The target is the ribosome assembly RNA-binding protein YhbY from Myxococcota.

Target sequence: MELKGKQRRHLRALGHHLEPVVYVGRNGLGEPQYEAIRQALYDHELIKIKLGKGAEIDLKEMVESIVANTRAACVQTLGKTALFYAPNPDHQRIKLPDPEKDGEDEGEEKP

Starting binder: SEEELERRQRIYVFQFREILEQAREEEDPEEGRRILRNFLNFFLSTFPYNIPEVEEILRVLLEELRRQ

The predicted pose of the binder on its target:
């Protein structure tokens, strides 16, 4: 999945206060971990994943493996965490800005 | 569907065990509690209804938080 700069900035802002909900530790990344990540993305679309204690891979390897096995896009990495996005095909919750529009429409979600 | 709920439940039980391991490995008990609280908030936002396996996860999680 390819994200434009405006869309990445939007997702970074939305994810700024998120806490990690998946940890990659001594058990590494296998199908059980990918299933957990896919389910979390389906339920919330935008999640943080943290490289935890005991992990035998580095953050770059973690991100590459997750992108390869879950179809998520990596929005940002910071320290030992990475922010991932995947739209829910059945019930999309996060509205991405249109990259063709002038990027001044940050207030379009008014009540 | 009951099959989808059971599958999601097994996935979150597995995830909870991974989270518990990470929290227990923290040398600072406050970081361990923070990890567990973050998972609790995430889990409750995902499973708003009360089913037996969810109750077991909540029971273990609350006991772990109290242990500190």
């Amino acid at each position: 999945m390819e994200l434009k700069g405006k869309q990445r900035r939007h997702l970074r802002a939305l994810g700024h206060h998120l806490e990690p909900v998946v940890y990659v530790g001594r058990n590494g990344l296998g199908e059980p971990q990918y299933e957990a990540i896919r389910q979390a993305l389906y339920d919330h679309e935008l999640i943080k994943i943290k490289l935890g204690k005991g992990a035998e891979i580095d953050l770059k390897e973690m991100v590459e493996s997750i992108v390869a096995n879950t179809r998520a896009a990596c929005v940002q990495t910071l320290g030992k965490t990475a922010l991932f996005y995947a739209p829910n095909p059945d019930h999309q919750r996060i509205k991405l800005p249109d990259p063709e529009k002038d990027g001044e429409d940050e207030g379009e979600e008014k009540p | 569907s009951e099959e989808e709920l059971e599958r999601r439940q097994r996935i979150y039980v597995f995830q909870f065990r991974e989270i518990l391991e990470q929290a227990r490995e923290e040398e600072d008990p406050e970081e361990g509690r923070r990890i567990l609280r973050n998972f609790l908030n995430f889990f409750l936002s995902t499973f708003p209804y009360n089913i037996p396996e969810v109750e077991e996860i909540l029971r273990v999680l609350l006991e772990e938080l109290r242990r500190q």

Every structure and outcome here is computed, and none has been measured.

## Step 1: R8->T + E25->K

Both edits fall in the binder's first helix. R8 forms a salt bridge with target D43 and rests against target Q39, while E25 pairs with target R26.

The variant comes out behind in the prediction, so the starting design remains the reference. T8 hydrogen-bonds to Q39 but no longer reaches D43, and K25 puts a positive charge beside R26. Losing either charge pair could be responsible.

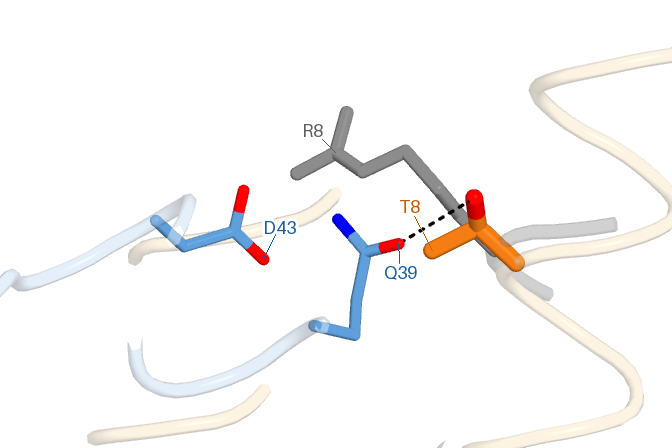
R8->T beside target Q39 and D43, with the old side chain in gray, the new one in orange and target residues in blue. The close-ups each come from a single predicted structure, whose polar contacts are dashed; some don't hold up in repeat predictions, and the text doesn't count them.

## Step 2: Q22->R + E25->D

Q22, also in the first helix, lies against target Y23 and G52 and hydrogen-bonds to the backbone of target K53. E25 is the partner of target R26.

The modelled interaction gets much weaker. The binder has no reliable placement, so there are no new contacts to read. Arginine may be unwelcome near R26 and K53, or aspartate too short, but both ideas are guesses.

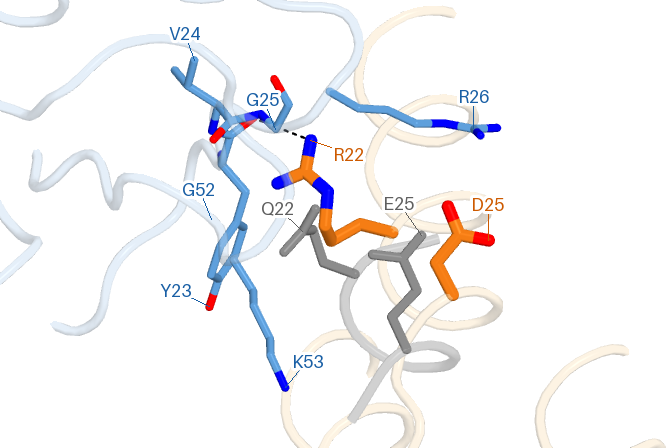
Q22->R + E25->D with target Y23, R26, G52 and K53.

## Step 3: R8->Y + F42->V + S45->L

R8 pairs with target D43. In the binder's second helix, F42 nestles against target V21, A40 and H44, and S45 only grazes H44.

This combination is predicted to impair binding. Y8 touches Q39 without the salt bridge, V42 reaches only V21, and L45 finds no lasting partner. Valine probably leaves empty much of the space the ring filled, although the lost charge pair may matter too.

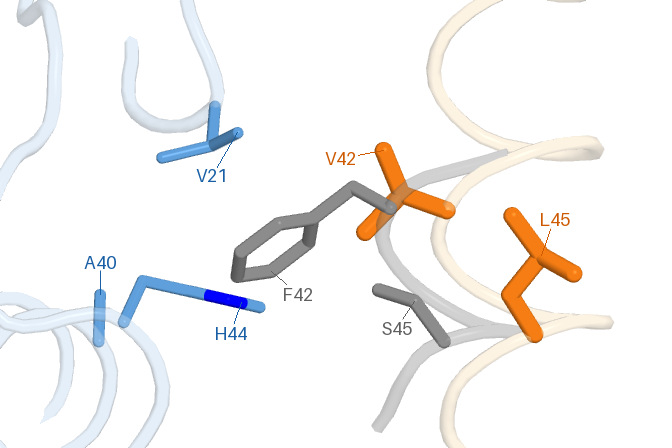
F42->V + S45->L with target V21, A40 and H44.

## Step 4: T46->S

T46, in the second helix, sits against target D43 and hydrogen-bonds to target H44. Serine keeps its hydroxyl and drops its methyl group.

The edit comes out ahead in the prediction and becomes part of the reference. S46 makes the same contacts, and farther away binder E21 gains a hydrogen bond to target N27. The smaller side chain may let the binder settle more comfortably, though the local contacts show no clear cause.

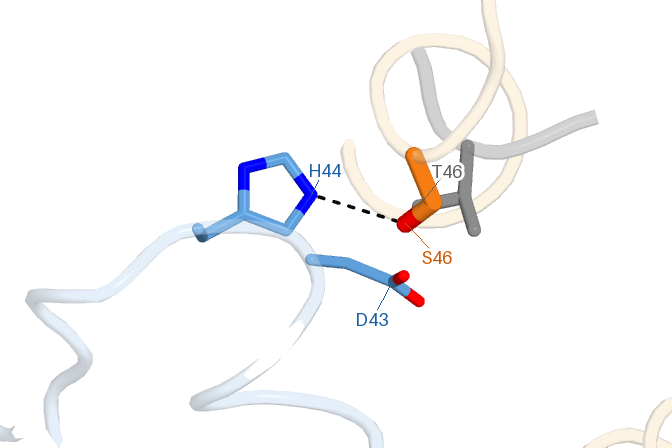
T46->S beside target D43 and H44.

## Step 5: I35->M + S45->A + E55->D

In the second helix, I35 leans on target Y23 and S45 skims target H44. E55, in the third helix, has no consistent contact with the target.

The modelled interaction gets stronger, and all three edits carry forward. Each new residue touches what its predecessor did, but binder E26 now pairs with target K53, and binder N38 hydrogen-bonds to the backbone of target P20. Flexible methionine may fit the tyrosine ring better, and alanine favors a helix, but no single edit can take the credit.

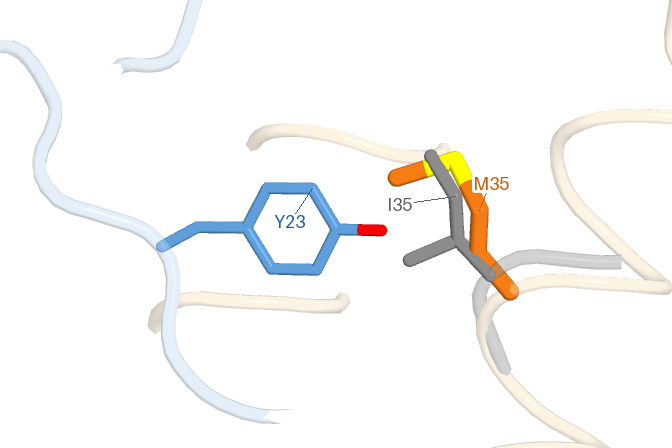
I35->M against target Y23.

## Step 6: R10->V + N38->S + S46->D

R10, in the first helix, forms a salt bridge with target E35. N38 touches target E19 and bonds to the P20 backbone, while S46 meets target D43 and H44.

The trio falls far behind in the prediction. V10 loses touch with the target, and S38 keeps E19 but gives up the backbone bond. D46 still bonds to H44 but no longer lies against D43, plausibly because like charges repel. Any of these changes could contribute.

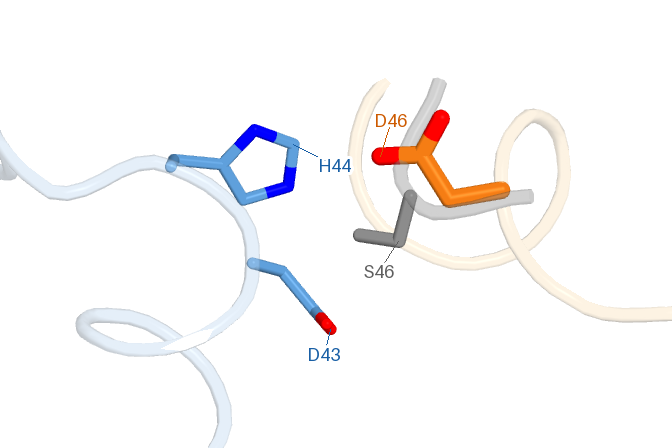
S46->D near target D43 and H44.

## Step 7: R10->N + I11->M + S46->L

R10 pairs with target E35, and its neighbor I11 lies across E35, A36 and Q39 on the same target helix. S46 bonds to target H44.

Predicted binding is greatly impaired. N10 merely brushes P32, M11 loses Q39, and L46 contacts Q39 and D43 with no hydroxyl to offer H44. Hydrogen bonds from binder R7, Y12 and Q15 also vanish, suggesting that the first helix has shifted.

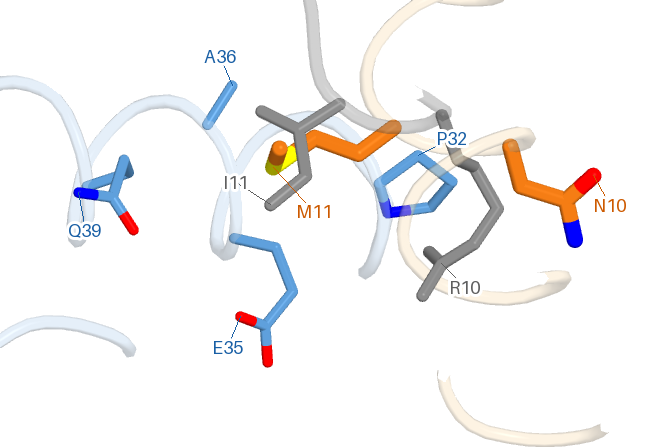
R10->N + I11->M with target P32, E35, A36 and Q39.

## Step 8: E27->D + L36->I

E27 sits in the loop after the binder's first helix, and L36 in the second helix. Neither has a steady partner on the target.

The pair is predicted to improve binding, making this the new reference. D27 only just reaches target K53, I36 stays clear of the target, and binder Q15 loses its hydrogen bond to the backbone of target V21. These contacts do not explain the gain, which might come from the binder's own shape.

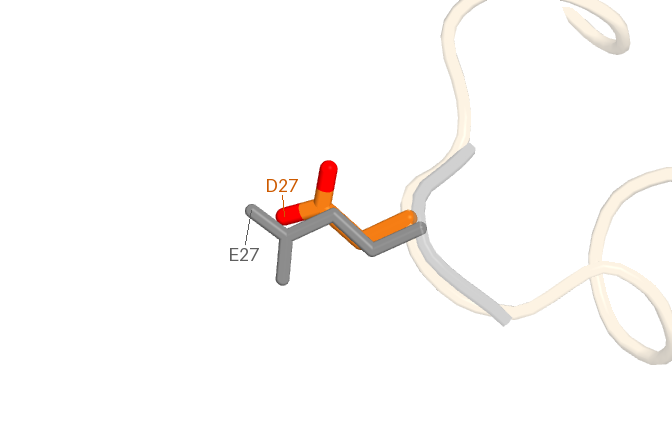
E27->D, with no target residue close enough to be drawn.

## Step 9: Q22->N + E26->D

Each edit shortens a side chain by one carbon. Q22 spans target Y23, G52 and the K53 backbone, while E26, in the loop, now only brushes K53.

The modelled interaction becomes far weaker. N22 retains only Y23, D26 still brushes K53, and binder E25 loses its backbone hydrogen bond to that lysine. Asparagine seems too short to hold this target loop, though its effect is not separated from that of D26.

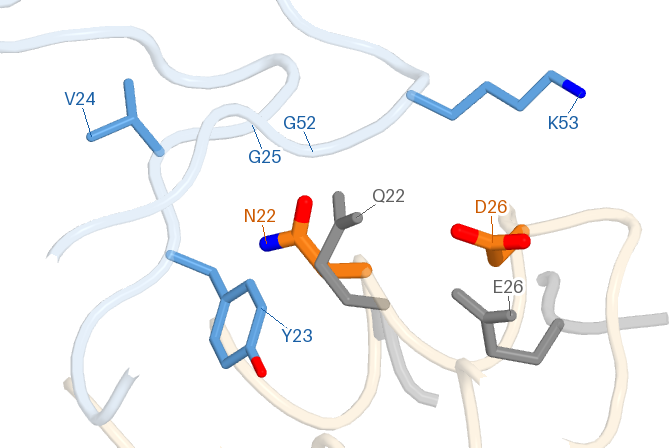
Q22->N + E26->D with target Y23, G52 and K53.

## Step 10: R8->H + F14->H

R8 makes its salt bridge with target D43. Farther along the first helix, F14 covers target P32 and Q33.

The variant lands well behind in the prediction. H8 bonds to Q39 instead of D43, and H14 keeps only P32. Histidine is mostly uncharged and more polar than phenylalanine, so it is probably a poor stand-in for either residue.

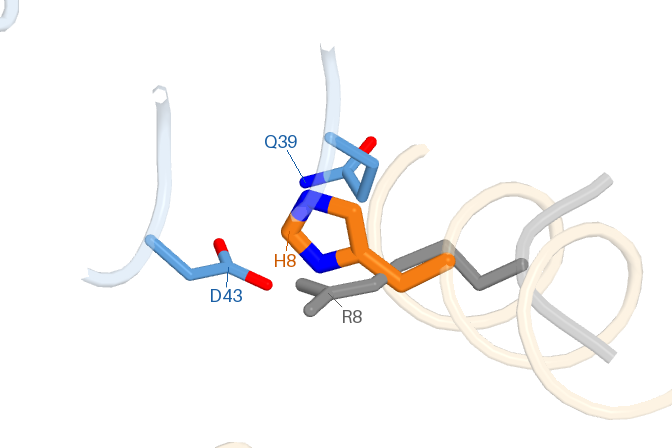
R8->H near target Q39 and D43.

## Step 11: Y12->F + Q15->G + I19->V

These residues line one face of the first helix. Y12 hydrogen-bonds to target D43, Q15 rests on target A36, and I19 on target Y23.

Together the edits are predicted to impair binding. V19 still reaches Y23, but F12 and G15 have no lasting target contacts. Phenylalanine lacks the hydroxyl that bonded to D43, and glycine tends to destabilize helices, so either could account for the decline.

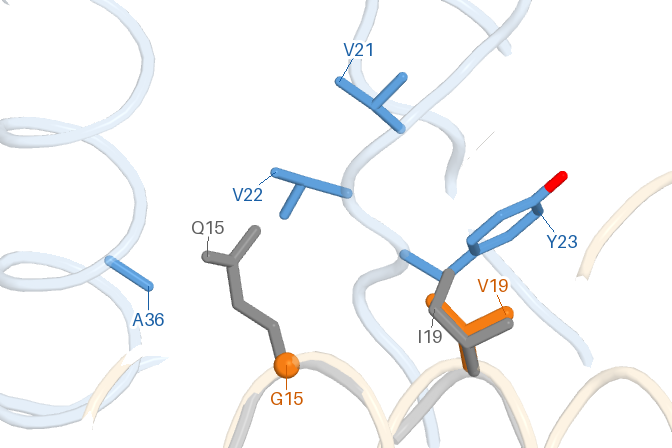
Q15->G + I19->V with target V21, Y23 and A36.

## Step 12: Y12->H

Here Y12, whose hydroxyl bonds to target D43, changes on its own.

The modelled interaction weakens sharply. H12 makes no steady contact with the target, and other contacts are unchanged. Histidine can donate a hydrogen bond but is shorter than tyrosine, which suggests that this position needs both a donor and the reach to deliver it.

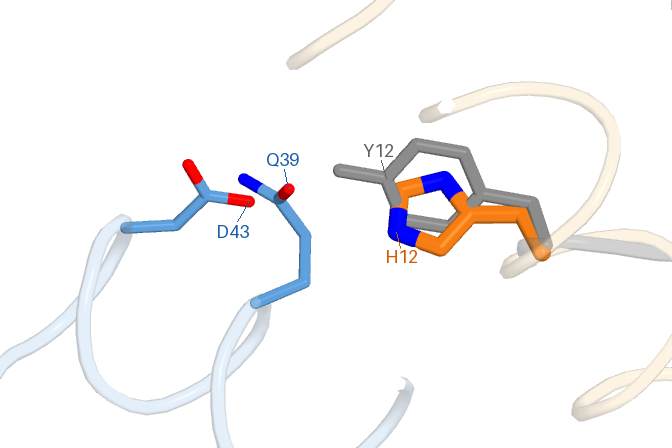
Y12->H near target Q39 and D43.

## Step 13: F42->I

F42 fills the space among target V21, A40 and H44. Isoleucine is also hydrophobic, but smaller and branched.

This edit comes out far behind in the prediction. I42 keeps V21 and H44 but misses A40, and binder S46 loses its bond to H44. As with valine earlier, hydrophobicity alone appears insufficient, and the size and flat shape of the ring likely matter.

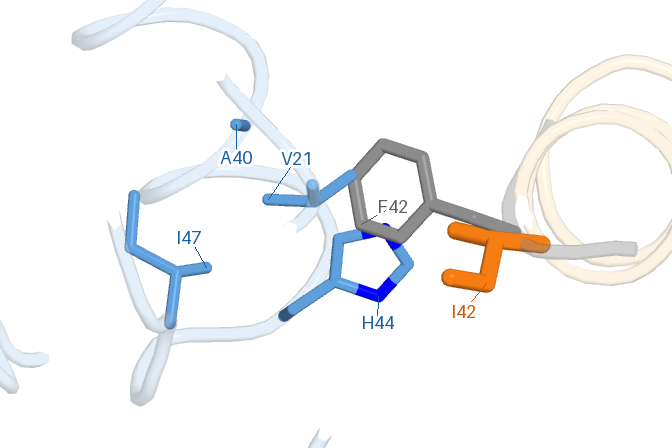
F42->I among target V21, A40, H44 and I47.

## Step 14: S46->T

S46 touches target D43 and bonds to target H44. This edit restores the original threonine in a binder that has since changed elsewhere.

It is predicted to impair binding severely. T46 stays against D43 but loses the H44 bond, and binder N38 lets go of the target's P20 backbone. Threonine could make that H44 bond in the starting design, so its methyl group may be harder to accommodate in the current one.

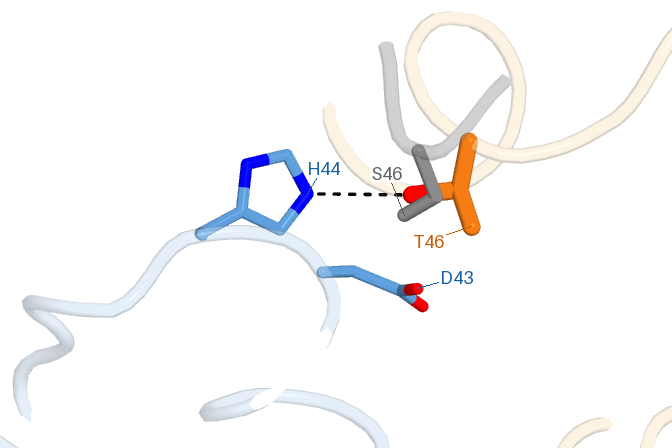
S46->T beside target D43 and H44.

## Step 15: Q15->I + Q22->Y + F42->Y

Q15 rests on target A36, Q22 reaches target Y23, G52 and K53, and F42 sits among target V21, A40 and H44.

The modelled interaction gets much weaker. I15 keeps A36, while Y42 loses A40. Y22 stays on Y23 but trades G52 and K53 for hydrogen bonds with target G25 and N27, and binder R34 ends up near the like-charged target K50. The new bonds apparently cannot make up for the disturbed fit.

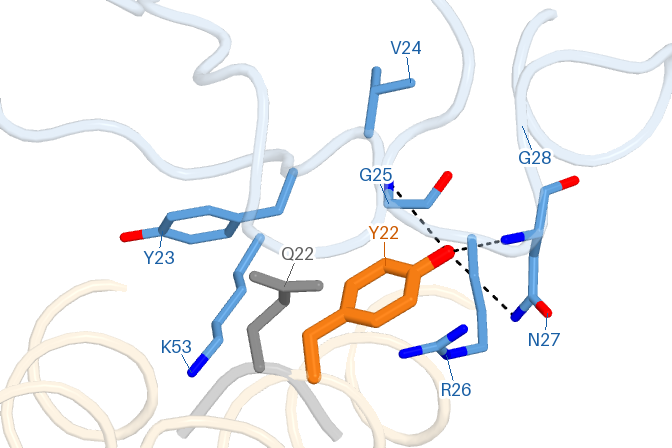
Q22->Y with target Y23, G25, N27 and K53.

## Step 16: F39->M

F39, in the second helix, makes only glancing contact with target V21.

The change leaves the binder far behind in the prediction. M39 grazes V21 too, and binder S46 slips off target D43, while contacts appear elsewhere, including a salt bridge from binder D27 to target K53. The contacts give no clear explanation, but the ring may support the binder's own core.

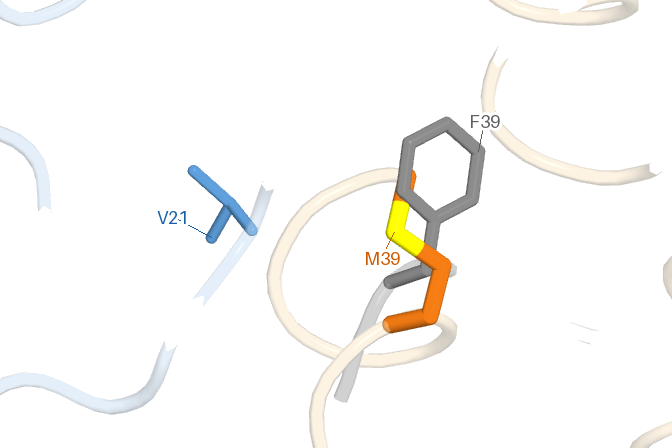
F39->M near target V21.

## What YhbY wants from a binder

The best design is the reference from step 8, carrying E27->D + I35->M + L36->I + S45->A + T46->S + E55->D. It has a confidently modelled interface and comes out far ahead of the start in the prediction.

Final binder: SEEELERRQRIYVFQFREILEQAREEDDPEEGRRMIRNFLNFFLASFPYNIPEVDEILRVLLEELRRQ

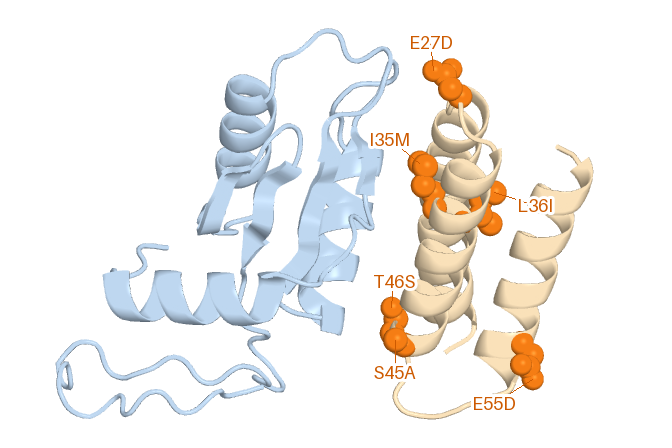
The final complex, with the target in pale blue, the binder in pale orange and side chains that differ from the start as orange spheres.

The predictions favor phenylalanine at binder position 42 against target V21, A40 and H44, tyrosine at 12 to reach target D43, and a small serine at 46 to bond with target H44. They also favor keeping F39, despite its marginal contact. Single edits support each of these choices.

Other preferences are inferred from combined edits and the final structure. Binder R8 and R10 complement target D43 and E35, while binder E21 and E25 complement target R26. Hydrophobic binder residues I11 and F14 cover the target helix from P32 to Q39, and I19 and M35 meet target Y23. Binder Q22 and N38 supply amides that reach the target backbone at K53 and P20.

The predictions argue against breaking those charge pairs, placing like charges together, shortening side chains that reach the target backbone, replacing the aromatic rings or adding bulk at 46. The predicted gains come from conservative edits that leave the main contacts in place.